Engineer: The target is 4a-hydroxytetrahydrobiopterin dehydratase from Deinococcaceae: MTLTHQEIQDQLPSGWTGSVSGISRDFTFESYEAGVAFAVHLALMAQRANHHPDTLTIGWKTVRVTYTTHSEGGVTGRDIAAARKVNTVIP

The starting design is an 84-residue minibinder: SITERKLRRLMLQLIGFTIKYLAAGSRPLNEEEKKFVEKLKERVKEVEKLIENEPEKIKEKLKKTFDLVKSQFETLDEFVEENA

Computed backbone of the complex, before any changes:
């Protein structure tokens, strides 16, 4: 179920980084409000997919998203699929 | 500009509704909420047309924000329908 380091590196979508413990991407925005909108959109997607980010952090015109599968103790295909889905909704 | 103000207002309305929807546990919408989502859909179309009629400099300025708003609305509309 959990992916090896090599499997993660082979499957990481563009802009994502990470290892066996988790994957992440940072996003930047033209305004604080746009970052809030993006974070809310990701929360909606997470609820729809029933797979939630480990963390979802709103900073100053930035959002950091991390995924891991806590029940498995590492990164799974669900985390990779979620990261790919996030990439489809970036501006 | 007026187009920029309408886009920002639409973005804020969409943020607010989405937060309420999630806080309510994504339960099926009542009739008033359904009508509000239909109004949001119409506003997305209206703002899209307003942007299309703007000079290229204005279009470029607004494109990223509009793409965010449209994408979020589509996700909301789809998820609301799935839970209907």
């Amino acid at each position: 179920m959990t992916l090896t380091h090599q499997e993660i590196q082979d499957q990481l979508p563009s802009g994502w980084t990470g290892s066996v413990s988790g994957i992440s991407r940072d996003f930047t925005f033209e305004s604080y409000e746009a970052g809030v909108a993006f974070a809310v959109h990701l929360a909606l997607m997470a609820q729809r997919a029933n797979h939630h980010p480990d963390t979802l952090t709103i900073g100053w015109k930035t959002v950091r998203v991390t995924y891991t599968t806590h029940s498995e103790g590492g990164v799974t295909g669900r985390d990779i699929a979620a990261a790919r889905k996030v990439n489809t909704v970036i501006p | 500009s007026i187009t920029e103000r309408k886009l920002r207002r639409l973005m804020l309305q969409l943020i607010g509704f989405t937060i309420k929807y999630l806080a309510a546990g994504s339960r099926p919408l009542n009739e008033e909420e359904k009508k509000f989502v239909e109004k949001l859909k119409e506003r997305v179309k209206e703002v899209e047309k307003l942007i299309e009629n703007e000079p290229e400099k204005i279009k470029e300025k607004l494109k990223k924000t509009f793409d965010l708003v449209k994408s979020q609305f589509e996700t909301l509309d789809e998820f609301v329908e799935e839970n209907a």

Where do they meet?

Analyst: Binder helices 1 and 3 lie against a largely hydrophobic target helix, from E33 to R48, and helix 3 also reaches the target's C-terminal P91. At the ends of the site, binder R8 pairs with target E33, and binder E78 and E82 with target R48. All structures and outcomes here are predictions, with no measurements behind them.

Engineer: Is S26F, in a binder loop, likely to gain or lose affinity?

Analyst: Likely to lose a great deal. Serine only grazes target Q47, whereas phenylalanine rests on L44 and Q47, though binder L22 loses Q47. These contacts don't explain so large a drop.

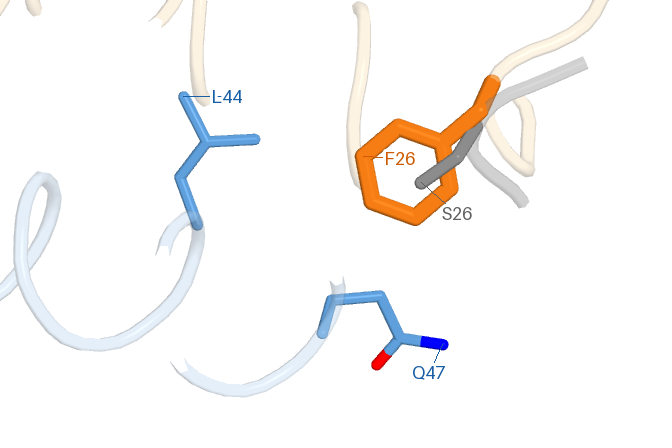
S26F beside target L44 and Q47, with the old side chain gray, the new one orange and target residues blue. Only one of the repeated predictions is pictured each time, with dashes for its possible hydrogen bonds; some don't hold up in repeat predictions, and the text doesn't count them.

Engineer: Is S26F/D67F predicted to bind more strongly than the start?

Analyst: Yes, it appears stronger and becomes the running best. On helix 3, D67 has no stable contact, while F67 covers target V89, I90 and P91. Binder L22 loses L44 and Q47 as F26 settles there. Since S26F alone fares badly, D67F makes the difference, probably by burying that hydrophobic tail.

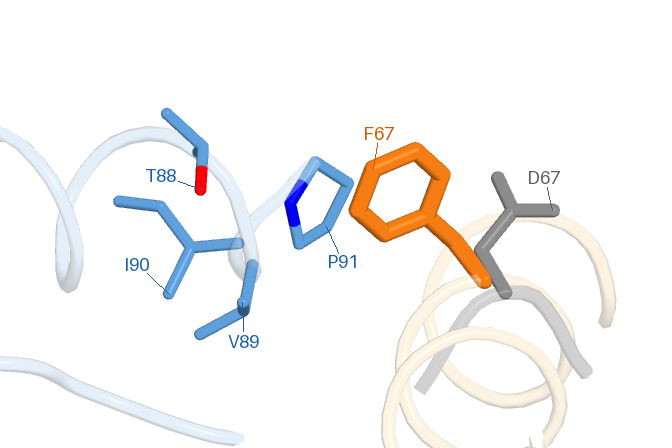
D67F beside target T88, V89, I90 and P91.

Engineer: Would adding M11N, on helix 1, improve our hit?

Analyst: No, a large predicted setback. Methionine spans target E33, A34 and A37; asparagine just brushes A37, and binder I15 loses V36. Those small alanines seem to need a long, nonpolar partner.

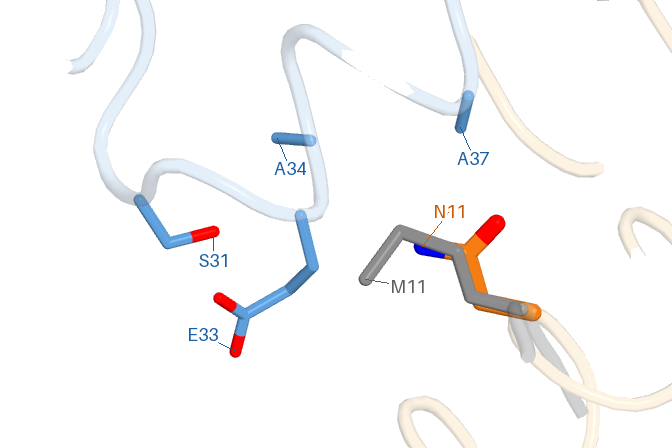
M11N beside target E33, A34 and A37.

Engineer: Does L68Y/Q72T, on helix 3, improve or worsen binding?

Analyst: It worsens predicted binding sharply. L68 sits against target F29 and P91. Tyrosine adds F38 and I90, T72 adds a hydrogen bond to H41, which Q72 already touches, and binder K64 trades P91 for a salt bridge with E30. The extra contacts bring no benefit, and neither mutation can be blamed alone.

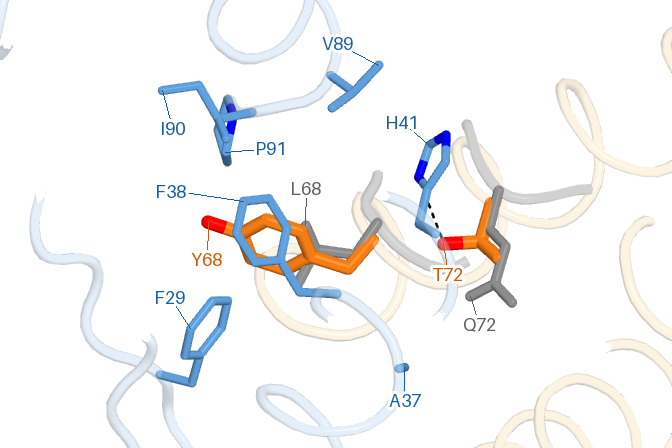
L68Y/Q72T beside target F29, F38, H41, I90 and P91.

Engineer: Does L68I/E82R give the target a stronger partner?

Analyst: No, a much weaker one in the model. Isoleucine keeps target F29 but loses P91, as does binder K64. Farther along helix 3, R82 replaces a salt bridge to target R48 with a nearby like charge. Either could hurt.

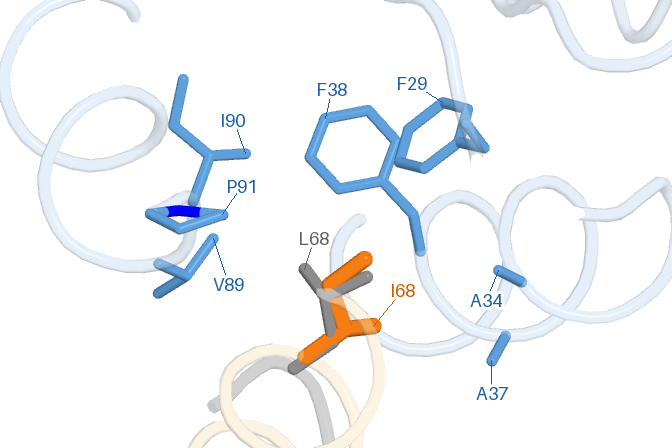
L68I beside target F29 and P91.

Engineer: Can I order L68T without worrying about losing binding?

Analyst: No, binding is expected to fall steeply. Threonine keeps target P91 but loses F29. This single mutation suggests that a short, polar side chain can't fill the space between them as leucine does.

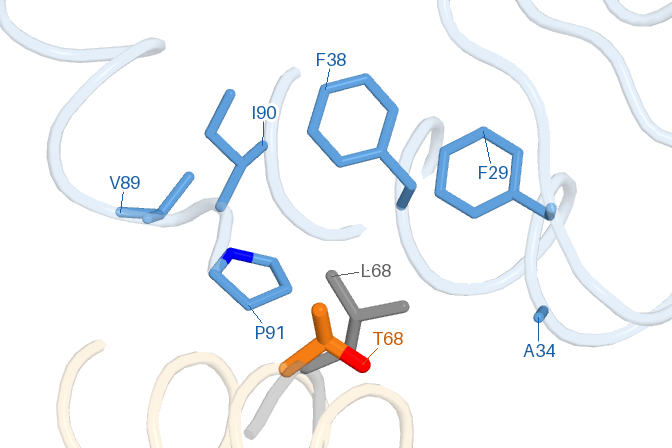
L68T beside target F29 and P91.

Engineer: Should T18M/F67P gain or lose affinity?

Analyst: It is likely to lose heavily. On helix 1, M18 touches target V40 and L44 just as threonine does. P67 gives up the hold on V89, I90 and P91, and binder K64 also leaves P91. Proline may distort helix 3 too, making it the likelier culprit, though it isn't tested alone.

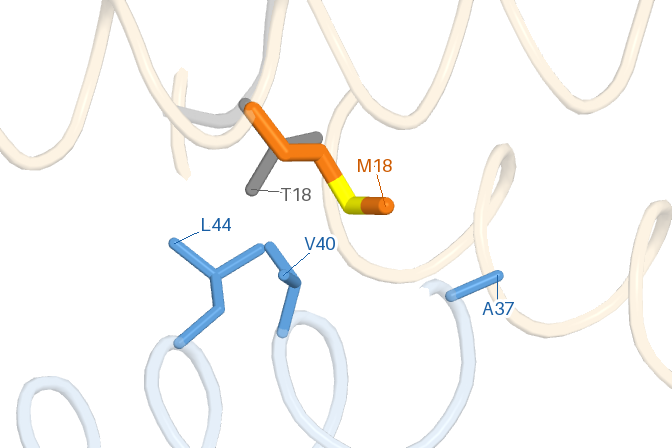
T18M beside target V40 and L44.

Engineer: Is K61R/L68H predicted to bind more strongly?

Analyst: No, it appears far weaker. Either residue at helix 3 position 61 only skims target E30. H68 reaches F29, F38 and I90, but it and binder K64 both lose P91. Histidine may be too polar here. The running best keeps L68.

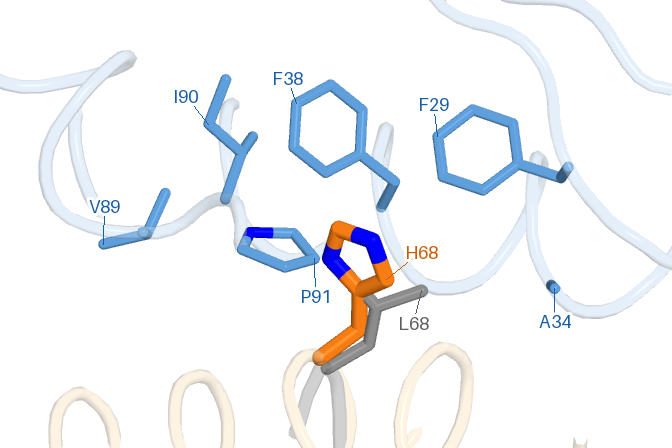
L68H beside target F29, F38, I90 and P91.

Engineer: Would swapping in F79L, on helix 3, improve our hit?

Analyst: Yes, a predicted improvement, and the new running best. Leucine keeps target L44 and R48 but releases Q47. Binder L22 regains L44 and Q47, while L76 loses L44. The smaller side chain plausibly eases crowding where F26 and L22 also converge.

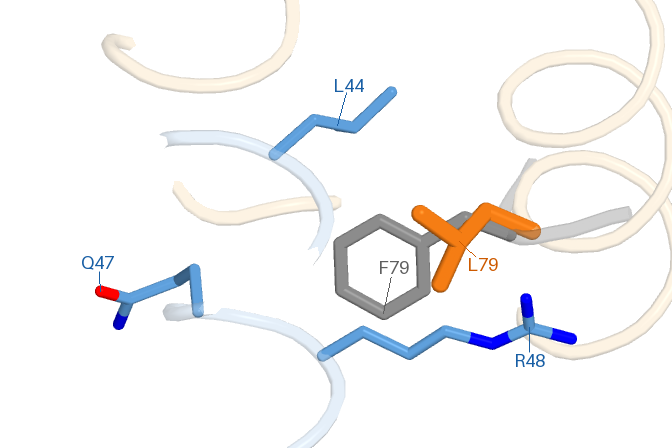
F79L beside target L44, Q47 and R48.

Engineer: What does K64I, on helix 3, do to binding?

Analyst: It worsens it in the prediction. Isoleucine touches target P91 as lysine does, but binder L68 loses P91. The branched side chain may disturb that neighboring fit.

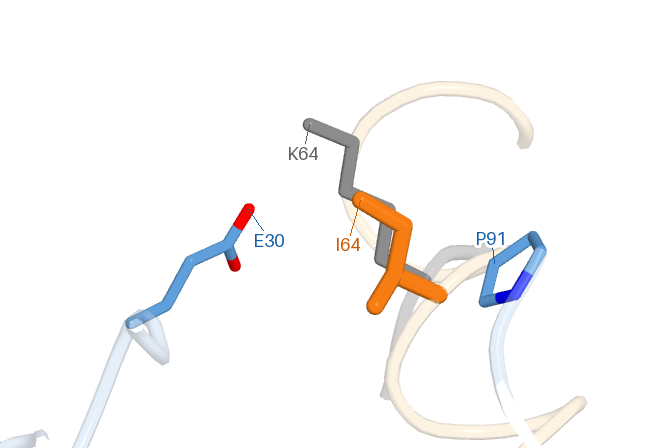
K64I beside target E30 and P91.

Engineer: Would L22K/E82D make a stronger partner than the running best?

Analyst: No, a far weaker one is expected. On helix 1, L22 covers target A43, L44 and Q47; lysine keeps only A43, and binder F26 and L79 lose L44 too. D82 retains the R48 salt bridge. I suspect the charge disrupts the hydrophobic cluster, though the shorter acid may contribute.

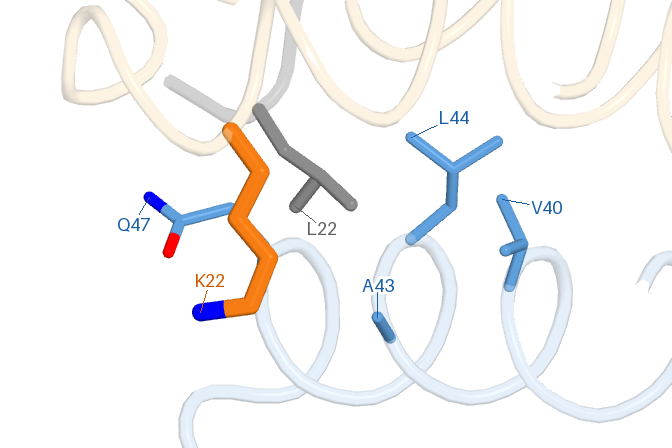
L22K beside target A43, L44 and Q47.

Engineer: Is I19V/F26R safe to order without losing binding?

Analyst: No, binding likely drops a long way. On helix 1, V19 retains isoleucine's contact with target V40. R26 touches Q47 and hydrogen bonds to its backbone but leaves L44, which binder Y21 and L76 now reach. Losing the ring or trimming I19 could each cost nonpolar burial.

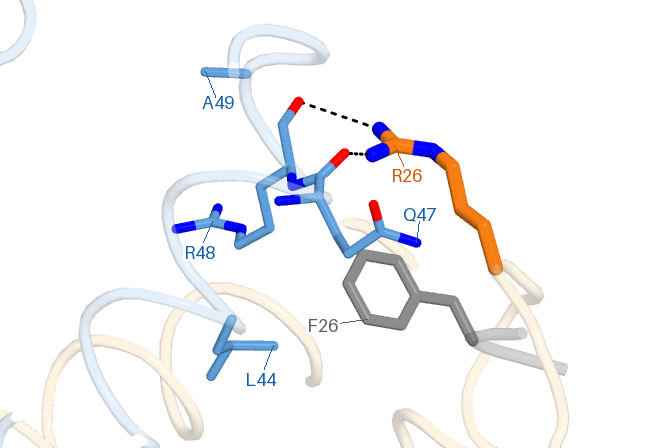
F26R beside target L44, Q47 and R48.

Engineer: Is E82A likely to gain or lose affinity?

Analyst: Likely to lose a lot. Alanine makes no lasting contact, so glutamate's salt bridge to target R48 disappears. Binder L76 regains L44 without compensating. That charge pair appears important even with E78 still present.

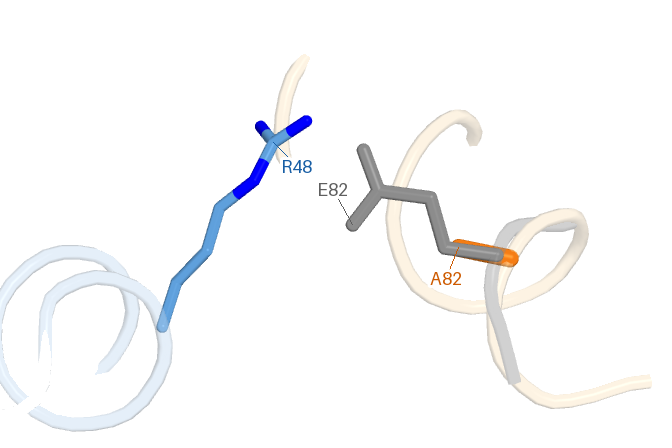
E82A beside target R48.

Engineer: Is F26Y/L79R predicted to bind more strongly?

Analyst: No, it appears weaker. Tyrosine keeps target L44 and Q47 and adds R48, but R79 gives up leucine's contacts with L44 and R48. A positive charge near R48 is the more plausible cause, although the mutations aren't separated.

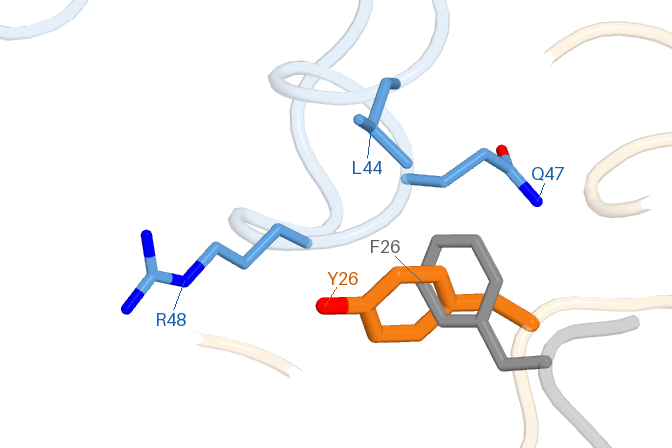
F26Y beside target L44, Q47 and R48.

Engineer: Would E78Q/L79I, on helix 3, improve our hit?

Analyst: No, it is predicted to be a lateral change, so the running best stays. Q78 turns a salt bridge with target R48 into a hydrogen bond, and I79 keeps leucine's contacts with L44 and R48. With E82 in place, the charge at 78 looks dispensable.

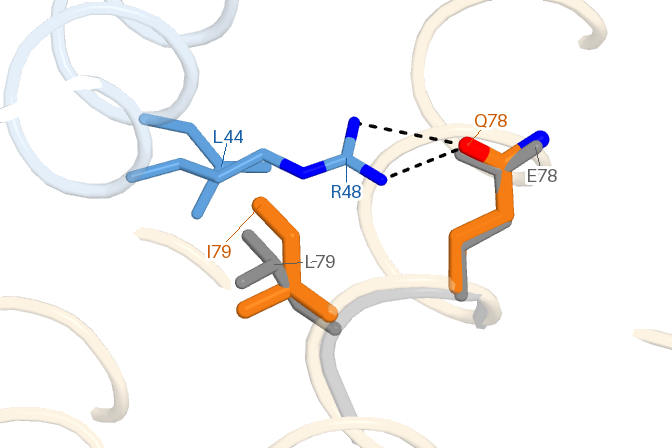
E78Q/L79I beside target L44 and R48.

Engineer: Does F67D/Q72F improve or worsen binding?

Analyst: Neither; it looks neutral in the prediction and isn't carried forward. D67 keeps target P91 but loses V89 and I90, while F72 extends glutamine's H41 contact to A37 and V40. New hydrophobic packing may offset what is lost, but Q72F isn't tested alone.

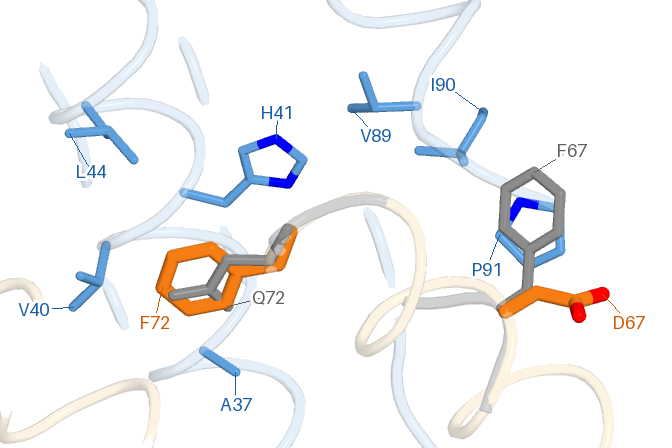
F67D/Q72F beside target A37, V40, H41, V89, I90 and P91.

Engineer: Which design is best overall?

Analyst: S26F/D67F/F79L, predicted to bind far better than the start, with a confidently modelled interface: SITERKLRRLMLQLIGFTIKYLAAGFRPLNEEEKKFVEKLKERVKEVEKLIENEPEKIKEKLKKTFFLVKSQFETLDELVEENA

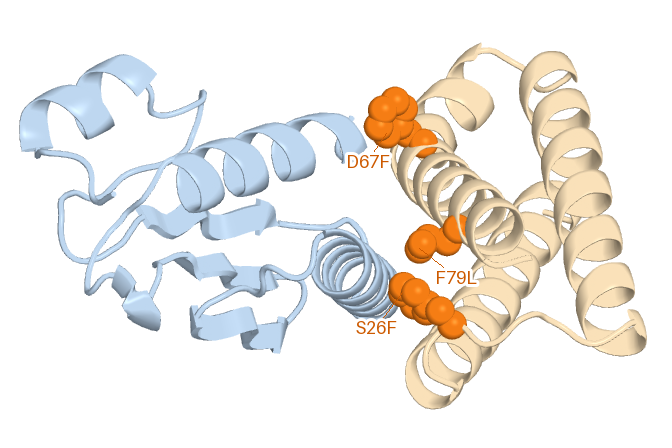
The final complex, with the target pale blue, the binder pale orange and side chains that differ from the start as orange spheres.

Engineer: So what does this target want from a binder?

Analyst: The predictions favor nonpolar cover along the target helix and tail. That means a long side chain like binder M11 over A34 and A37, L68 between F29 and P91, and an aromatic F67 on V89, I90 and P91, with K64 kept alongside. Around target L44, they favor binder L22 and an aliphatic residue at 79, in a design carrying F26, which is no help alone. Target R48 wants an acid at binder 82, while 78 seems to tolerate glutamine.

They disfavor short polar residues at 11 and 68 and, judging from paired mutations, rings at 68, proline at 67 and positive charges near L44 and R48. Adding contacts is not enough: a side chain also has to suit its neighbors.